The target is the ribonuclease P protein component from a Flavobacteriaceae bacterium: MTHGLPKDERLKGRHWFGVLFQQGQSIKRFPLKLVHTPVTDTPHNLFGVSVPKRNVPKAVNRNRIKRQIREAYRLNKSLAGTQEFGALFFIYQGRESLPYARIEQAVKDLLMRYAQTKKVVDEA

The starting design is a 90-residue minibinder: MFDKFIELVGKVAKIDKKFRKELLKALRNYKKTGDDDDEIEIKTILIDAIQENPELRKALGDEAEEIFENFREVFDRLFEELEEIEKEEQ

The predicted pose of the binder on its target:
């Protein structure tokens, strides 16, 4: 949930899953996949995270991984850029826990690559 | 209502046994628990399938509002469809 990630930046509304289902694009950097779509009604990005039960069966491990991804995002979210916001949904694709450094590097890479997709749209 | 989406998920499930089994397991878990983690699991499996199957993406686009507003019923109908397919292949 919760540490330093304000409620209005959280992708928690059921409506956002519909938008991601229909219009989401994805990029991958193991152990993460980022599904993203533009938003126009908020002054910031929206963040969501999933750690699939089929990959990580125990809830304690899923919760730990969710916290790692949230922390990595919170600390690095400026890499997504400060304009042209999106709904950003991170999906854990690993089968086991990994060191925070691995999680953080994947988040950073995905955010930088996400920012590049926006540069292409802006130039078009 | 959302009949085309259900039909197309069924077609994918007939071809891709791994997808069918994973989705069925997630649906069974959700029916048992009603837990947010189980709901998100179902949605994540569907997102993956939609991104890999253009026909599913189109059907979702055509029926998006109905699906999103009725996701409980969508899950029930998916469960019924996939269980029938599983039984026919037993």

The site on the target has a hydrophobic patch, where helical W16, F17, L20 and F21 lie near strand residues V35 and I91, and a positively charged border that includes K33, K53, R54, R62 and K66. The binder meets it mainly with its third and fourth helices. Every structure here, and every gain, loss or tie in binding, is a computational estimate rather than a measurement.

## Isoleucine at 37

Does D37I make the binder stickier? D37, on the third helix, forms a salt bridge with the target's K66. No, it is predicted to be far less sticky, and the starting design stays. The model finds no reliable pose, probably because isoleucine offers no charge to this basic region.

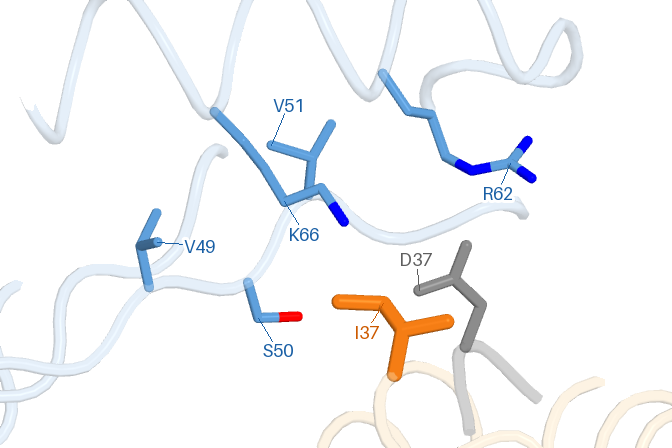
D37I near the target's R62 and K66, with the old side chain gray, the new one orange and target residues blue. Here and below, any dashes link polar atoms that lie close in one sampled model; the description keeps to bonds found in a majority of the models.

## Glutamine at 41

Does E41Q help the binder stick? On the same helix, E41 rests against the target's P52 and K53, hydrogen-bonds to the K53 backbone and pairs with R54. No, predicted binding stays roughly where it was, so E41 remains. Glutamine loses the salt bridge but keeps the other contacts and adds a hydrogen bond to the target's V51 backbone, which may compensate.

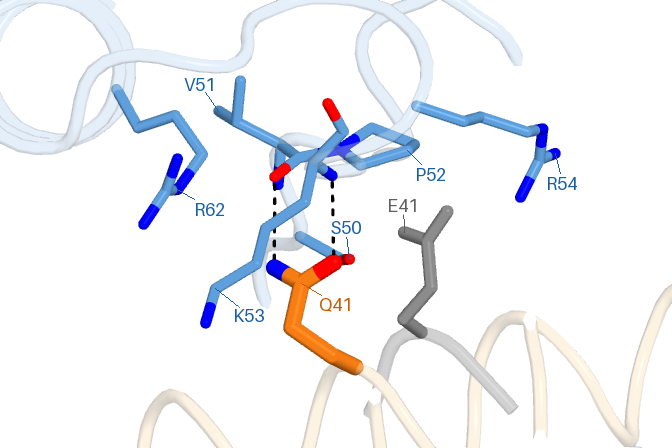
E41Q beside the target's P52, K53 and R54.

## Positions 45 and 60

Does I45L+L60F raise, lower or preserve binding? I45 grazes the target's R54, while L60, on the fourth helix, lies against the target's F21. It lowers predicted binding, and the variant is dropped. No dependable pose emerges. Both positions stay hydrophobic, so shape may be the trouble, but neither replacement can be singled out.

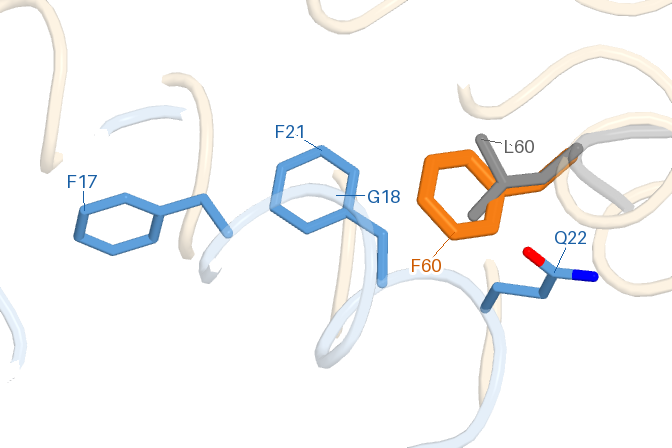
L60F near the target's F17 and F21, laid onto the earlier design's pose.

## Arginine at 41

Is the binder stickier with E41R, which replaces the glutamate facing the target's P52, K53 and R54? No, the prediction is much weaker binding, so the glutamate stays. The variant has no convincing pose. Since neutral glutamine is tolerated here, the likely problem is a long, positive side chain beside a lysine and an arginine.

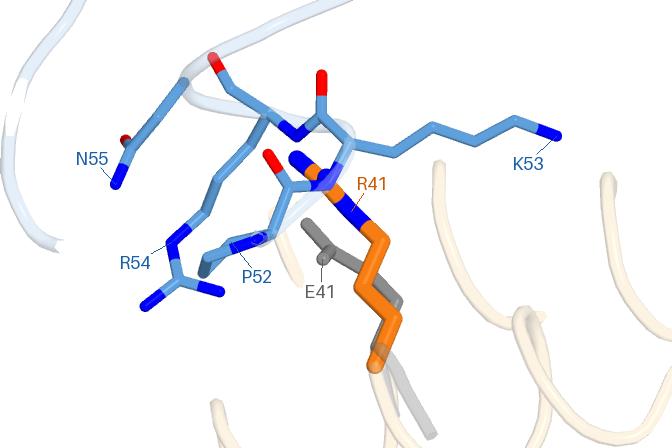
E41R by the target's K53 and R54, laid onto the earlier design's pose.

## Tyrosine at 48

Would D48Y improve binding? D48, on the third helix, forms salt bridges with the target's K33 and R54. No, it makes predicted binding worse and is set aside. The model cannot place this variant with confidence. A bulky, neutral ring is presumably a poor substitute for a small acid between positive charges.

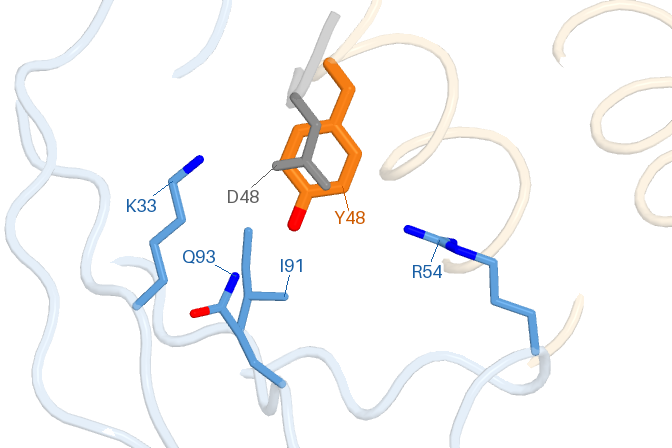
D48Y near the target's K33 and R54.

## Leucine at 51

Which way does Q51L move binding? Q51, late in the third helix, hydrogen-bonds to the target's K33. It raises predicted binding, making this the best design so far.

Leucine only brushes the target's G24, S26, K33 and V35. Elsewhere, the binder's R57 gains hydrogen bonds to the backbone of the target's F21 and Q22, and the binder's F68 meets F21. The benefit may come from the whole interface settling more closely.

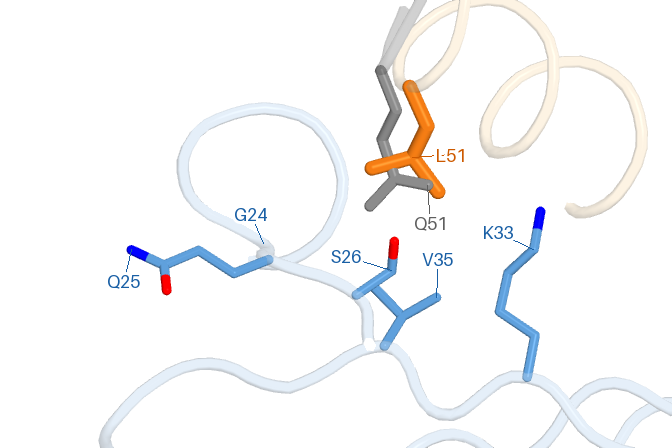
Q51L among the target's G24, S26, K33 and V35.

## Positions 37 and 60

Does D37I+L60I make the best design so far stickier? D37 pairs with the target's K66, and L60 leans on the target's F21. No, it is predicted to be far less sticky and is discarded. There is no trustworthy pose. D37I alone caused a large drop earlier, so this says little about L60I.

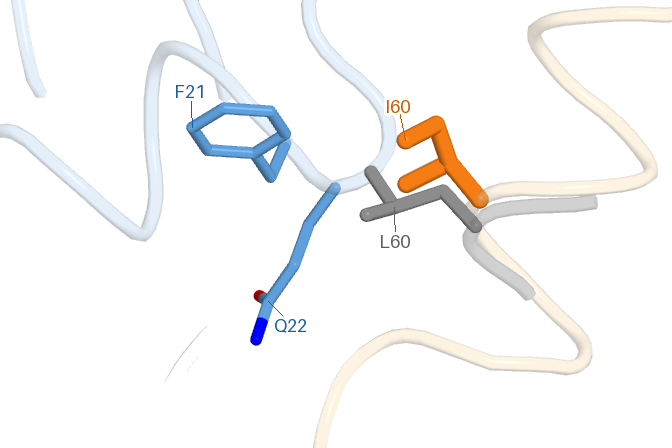
L60I beside the target's F21 and Q22.

## Proline at 48

Does the binder hold on better with D48P, replacing the aspartate that bridges the target's K33 and R54? No, predicted binding is much worse, and D48 stays. No reliable pose is found. Like tyrosine, proline removes the charge, and it probably also distorts the helix because it lacks a backbone amide hydrogen.

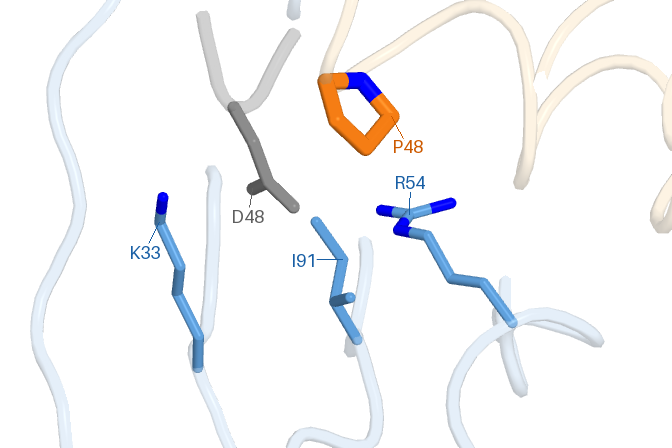
D48P near the target's K33, R54 and I91.

## Aspartate at 22

Does E22D strengthen, weaken or preserve binding? In the best design so far, E22 reaches from the second helix to touch the target's R54 and form a salt bridge with it. Predicted binding is preserved, and E22 is kept. The shorter aspartate still touches R54 but loses the bridge, suggesting that this pairing contributes little.

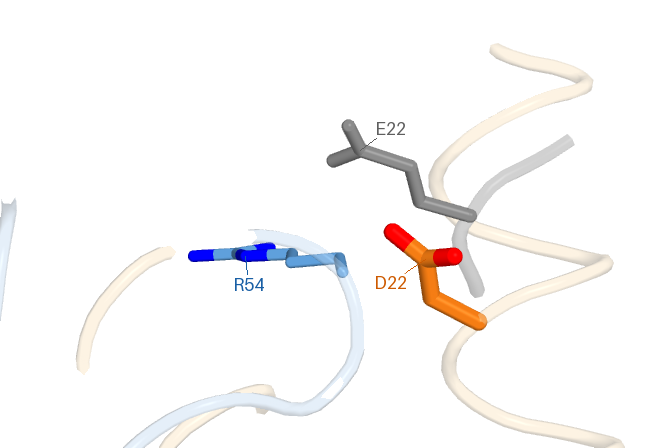
E22D next to the target's R54.

## Tryptophan at 45

Is the binder stickier with I45W? I45, on the third helix, now rests against the target's R54. No, it is predicted to be less sticky, so isoleucine remains. The pose becomes uncertain. Tryptophan can stack on arginine, but it may not fit the space that isoleucine fills.

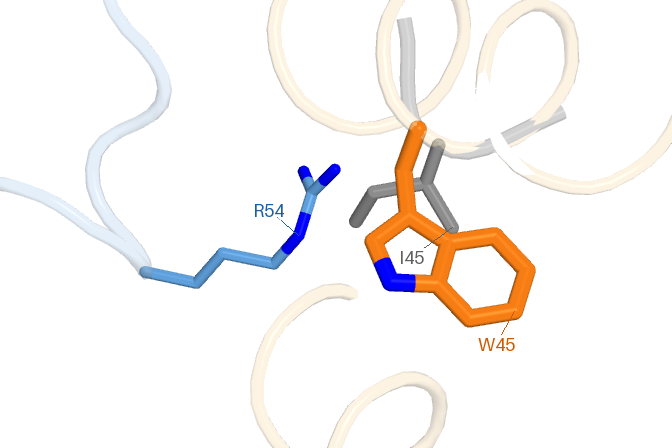
I45W next to the target's R54.

## Positions 37 and 48

Would D37G+D48N help the binder stick? D37 pairs with the target's K66, and D48 with its K33 and R54. No, computed binding is far worse, and both aspartates stay. The model offers no firm pose. Losing both negative charges is a plausible cause, and glycine may loosen the helix, but the blame cannot be divided.

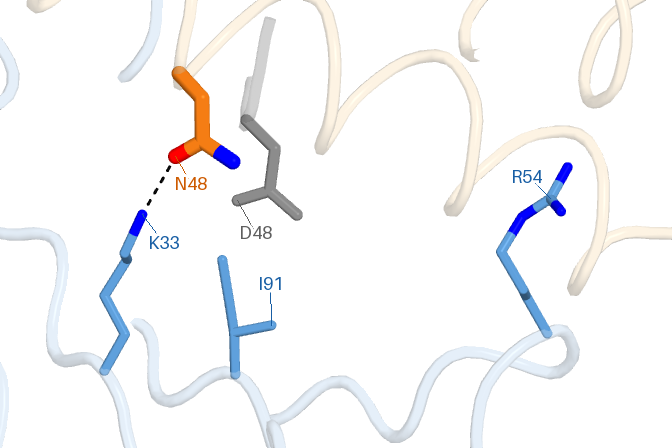
D48N near the target's K33 and R54.

## Glutamine at 71

What does F71Q do to binding? F71, on the fifth helix, lies against the target's R14. It lowers predicted binding and is not kept.

Glutamine makes no lasting contact with the target. The third helix also changes partners: K43 and L46 leave the target's F21, K43 finds W16, and T44 trades I91 for P52. The phenylalanine may help hold the binder's helices in position.

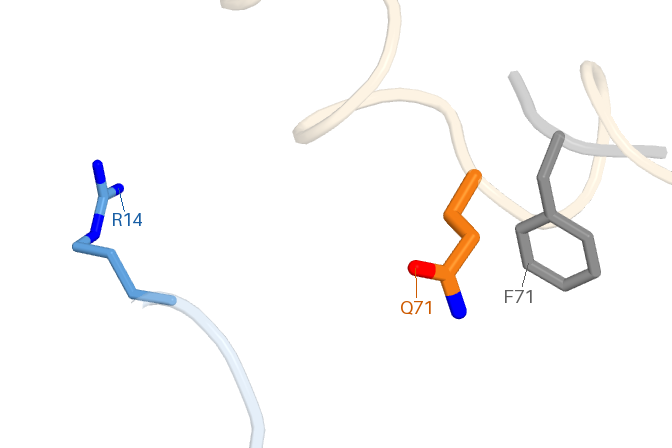
F71Q near the target's R14.

## Phenylalanine at 46

Does L46F make the binder stickier? L46, on the third helix, sits against the target's F21. No, it is predicted to be about equally sticky, so leucine stays. Phenylalanine touches the same residue, which suggests that either hydrophobic side chain can do the job.

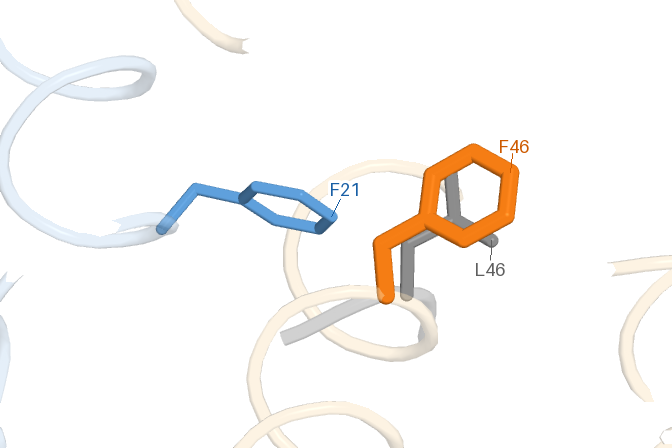
L46F beside the target's F21.

## Positions 40 and 47

Does I40E+I47L improve binding? On the third helix, I40 just skims the target's S50, while I47 contacts its F21, V35 and F89. Yes, predicted binding improves greatly, and this becomes the best design so far.

E40 hydrogen-bonds to S50, and L47 adds the target's L20 to the earlier contacts. The binder's T44 gives up its own bond to S50 and meets the target's F17. The binder's E39 pairs with the target's R14, although K43 now brings a like charge close to it. D37 loses its bridge to the target's K66, and K43 leaves F21.

An acid should suit this basic surface, and leucine may fit the hydrophobic patch better, but neither replacement is tested alone.

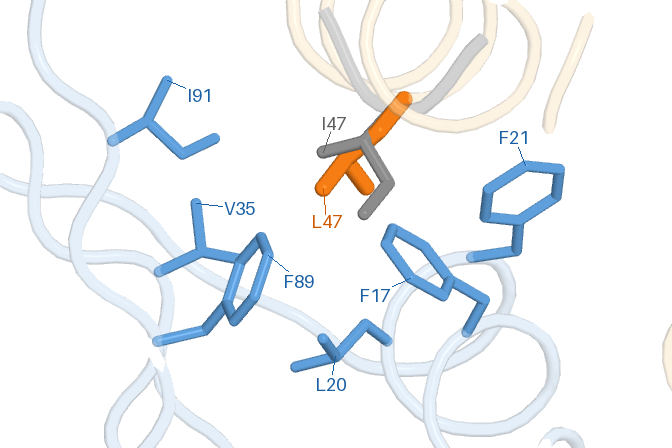
I47L among the target's L20, F21, V35 and F89.

## Valine at 61

Does G61V raise, lower or preserve binding? G61, on the fourth helix, hydrogen-bonds through its backbone to the target's Q22. It raises predicted binding and is carried forward.

Valine nestles against the target's F21 and Q22, probably filling space that glycine leaves empty. The binder's K43 and T44 now reach the target's W16, and L46 takes over from T44 on F17. Both the attraction of E39 and the repulsion of K43 at the target's R14 disappear.

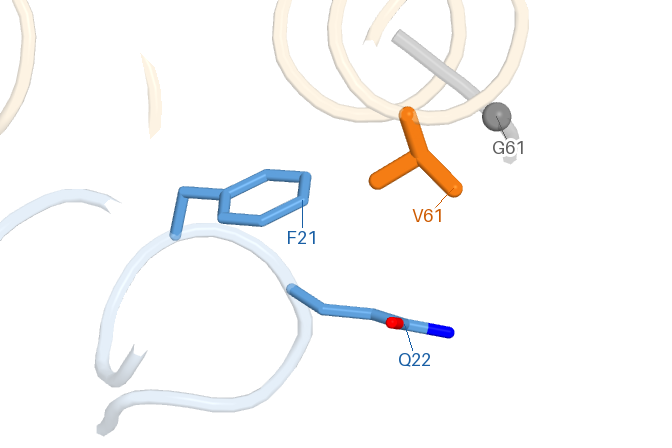
G61V beside the target's F21 and Q22.

## Glutamine at 64

Is the binder stickier with A64Q? A64 is another binder residue touching the target's F21. No, predicted stickiness is about the same, and alanine remains. Glutamine keeps that contact. The binder's F71 gains contact with the target's F17 while R57 loses its hydrogen bond to the F21 backbone, changes that may offset each other.

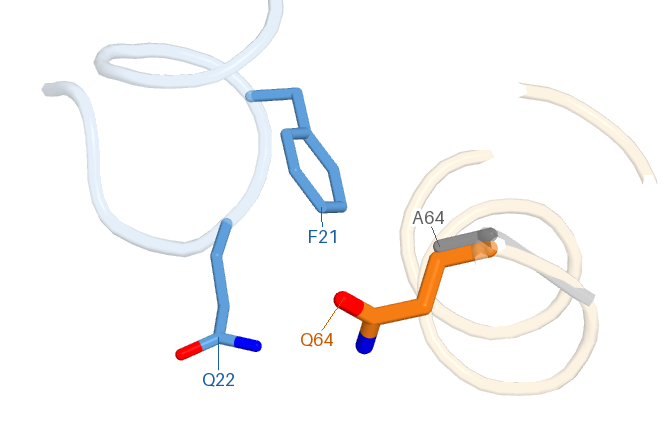
A64Q near the target's F21 and Q22.

## Isoleucine at 71

Does F71I help the binder stick? In the best design so far, F71 makes only glancing contact with the target's F17. No, predicted binding is worse, and the replacement is dropped.

Isoleucine does settle against F17, and the binder's L46 and L47 gain contact with the target's F21. However, L47 and L60 lose F17, and V61 loses F21. As with glutamine, removing the ring rearranges contacts elsewhere, hinting at a supporting role for F71.

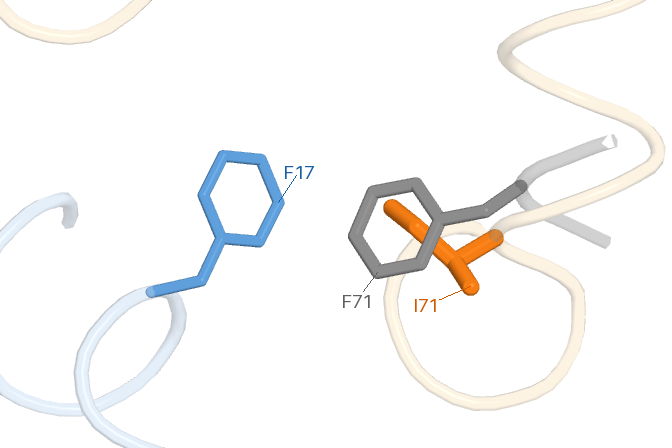
F71I near the target's F17.

## What this target wants

The best design overall carries I40E+I47L+Q51L+G61V. It is predicted to bind far better than the start, with a confidently modelled interface.

Its sequence is: MFDKFIELVGKVAKIDKKFRKELLKALRNYKKTGDDDDEEEIKTILLDAILENPELRKALVDEAEEIFENFREVFDRLFEELEEIEKEEQ

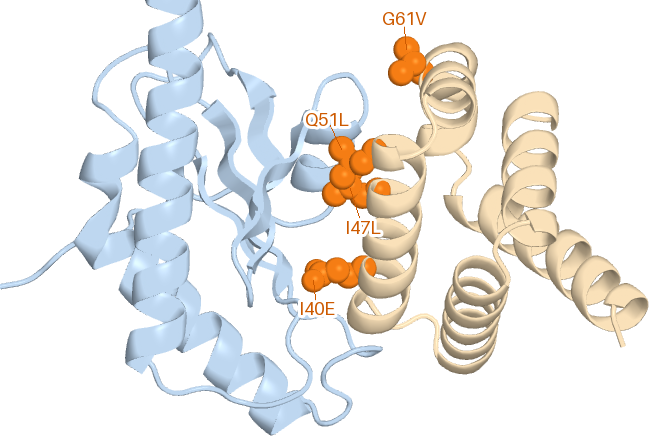
The final complex, with the target pale blue, the binder pale orange and side chains that differ from the start as orange spheres.

The predictions favor hydrophobic cover for the target's W16, F17, L20, F21 and V35, supplied by the binder's L46, L47, I50, L51, L60, V61 and F68. Leucine at 51 and valine at 61 each help individually, while L47 helps as part of a pair with E40, which hydrogen-bonds to the target's S50. The binder's R57 ties down the target's backbone at F21, Q22 and G24.

Along the basic border, the predictions favor acids: the binder's D37, now paired with the target's R62, D38 with K53, and D48 with K33 and R54. Position 41 accepts glutamate or glutamine, and positions 22, 46 and 64 tolerate the alternatives tried.

The models argue against removing the charge at 37 or 48, putting arginine at 41, tryptophan at 45 or proline in the third helix, and giving up phenylalanine at 71, even though its direct contact with the target is slight.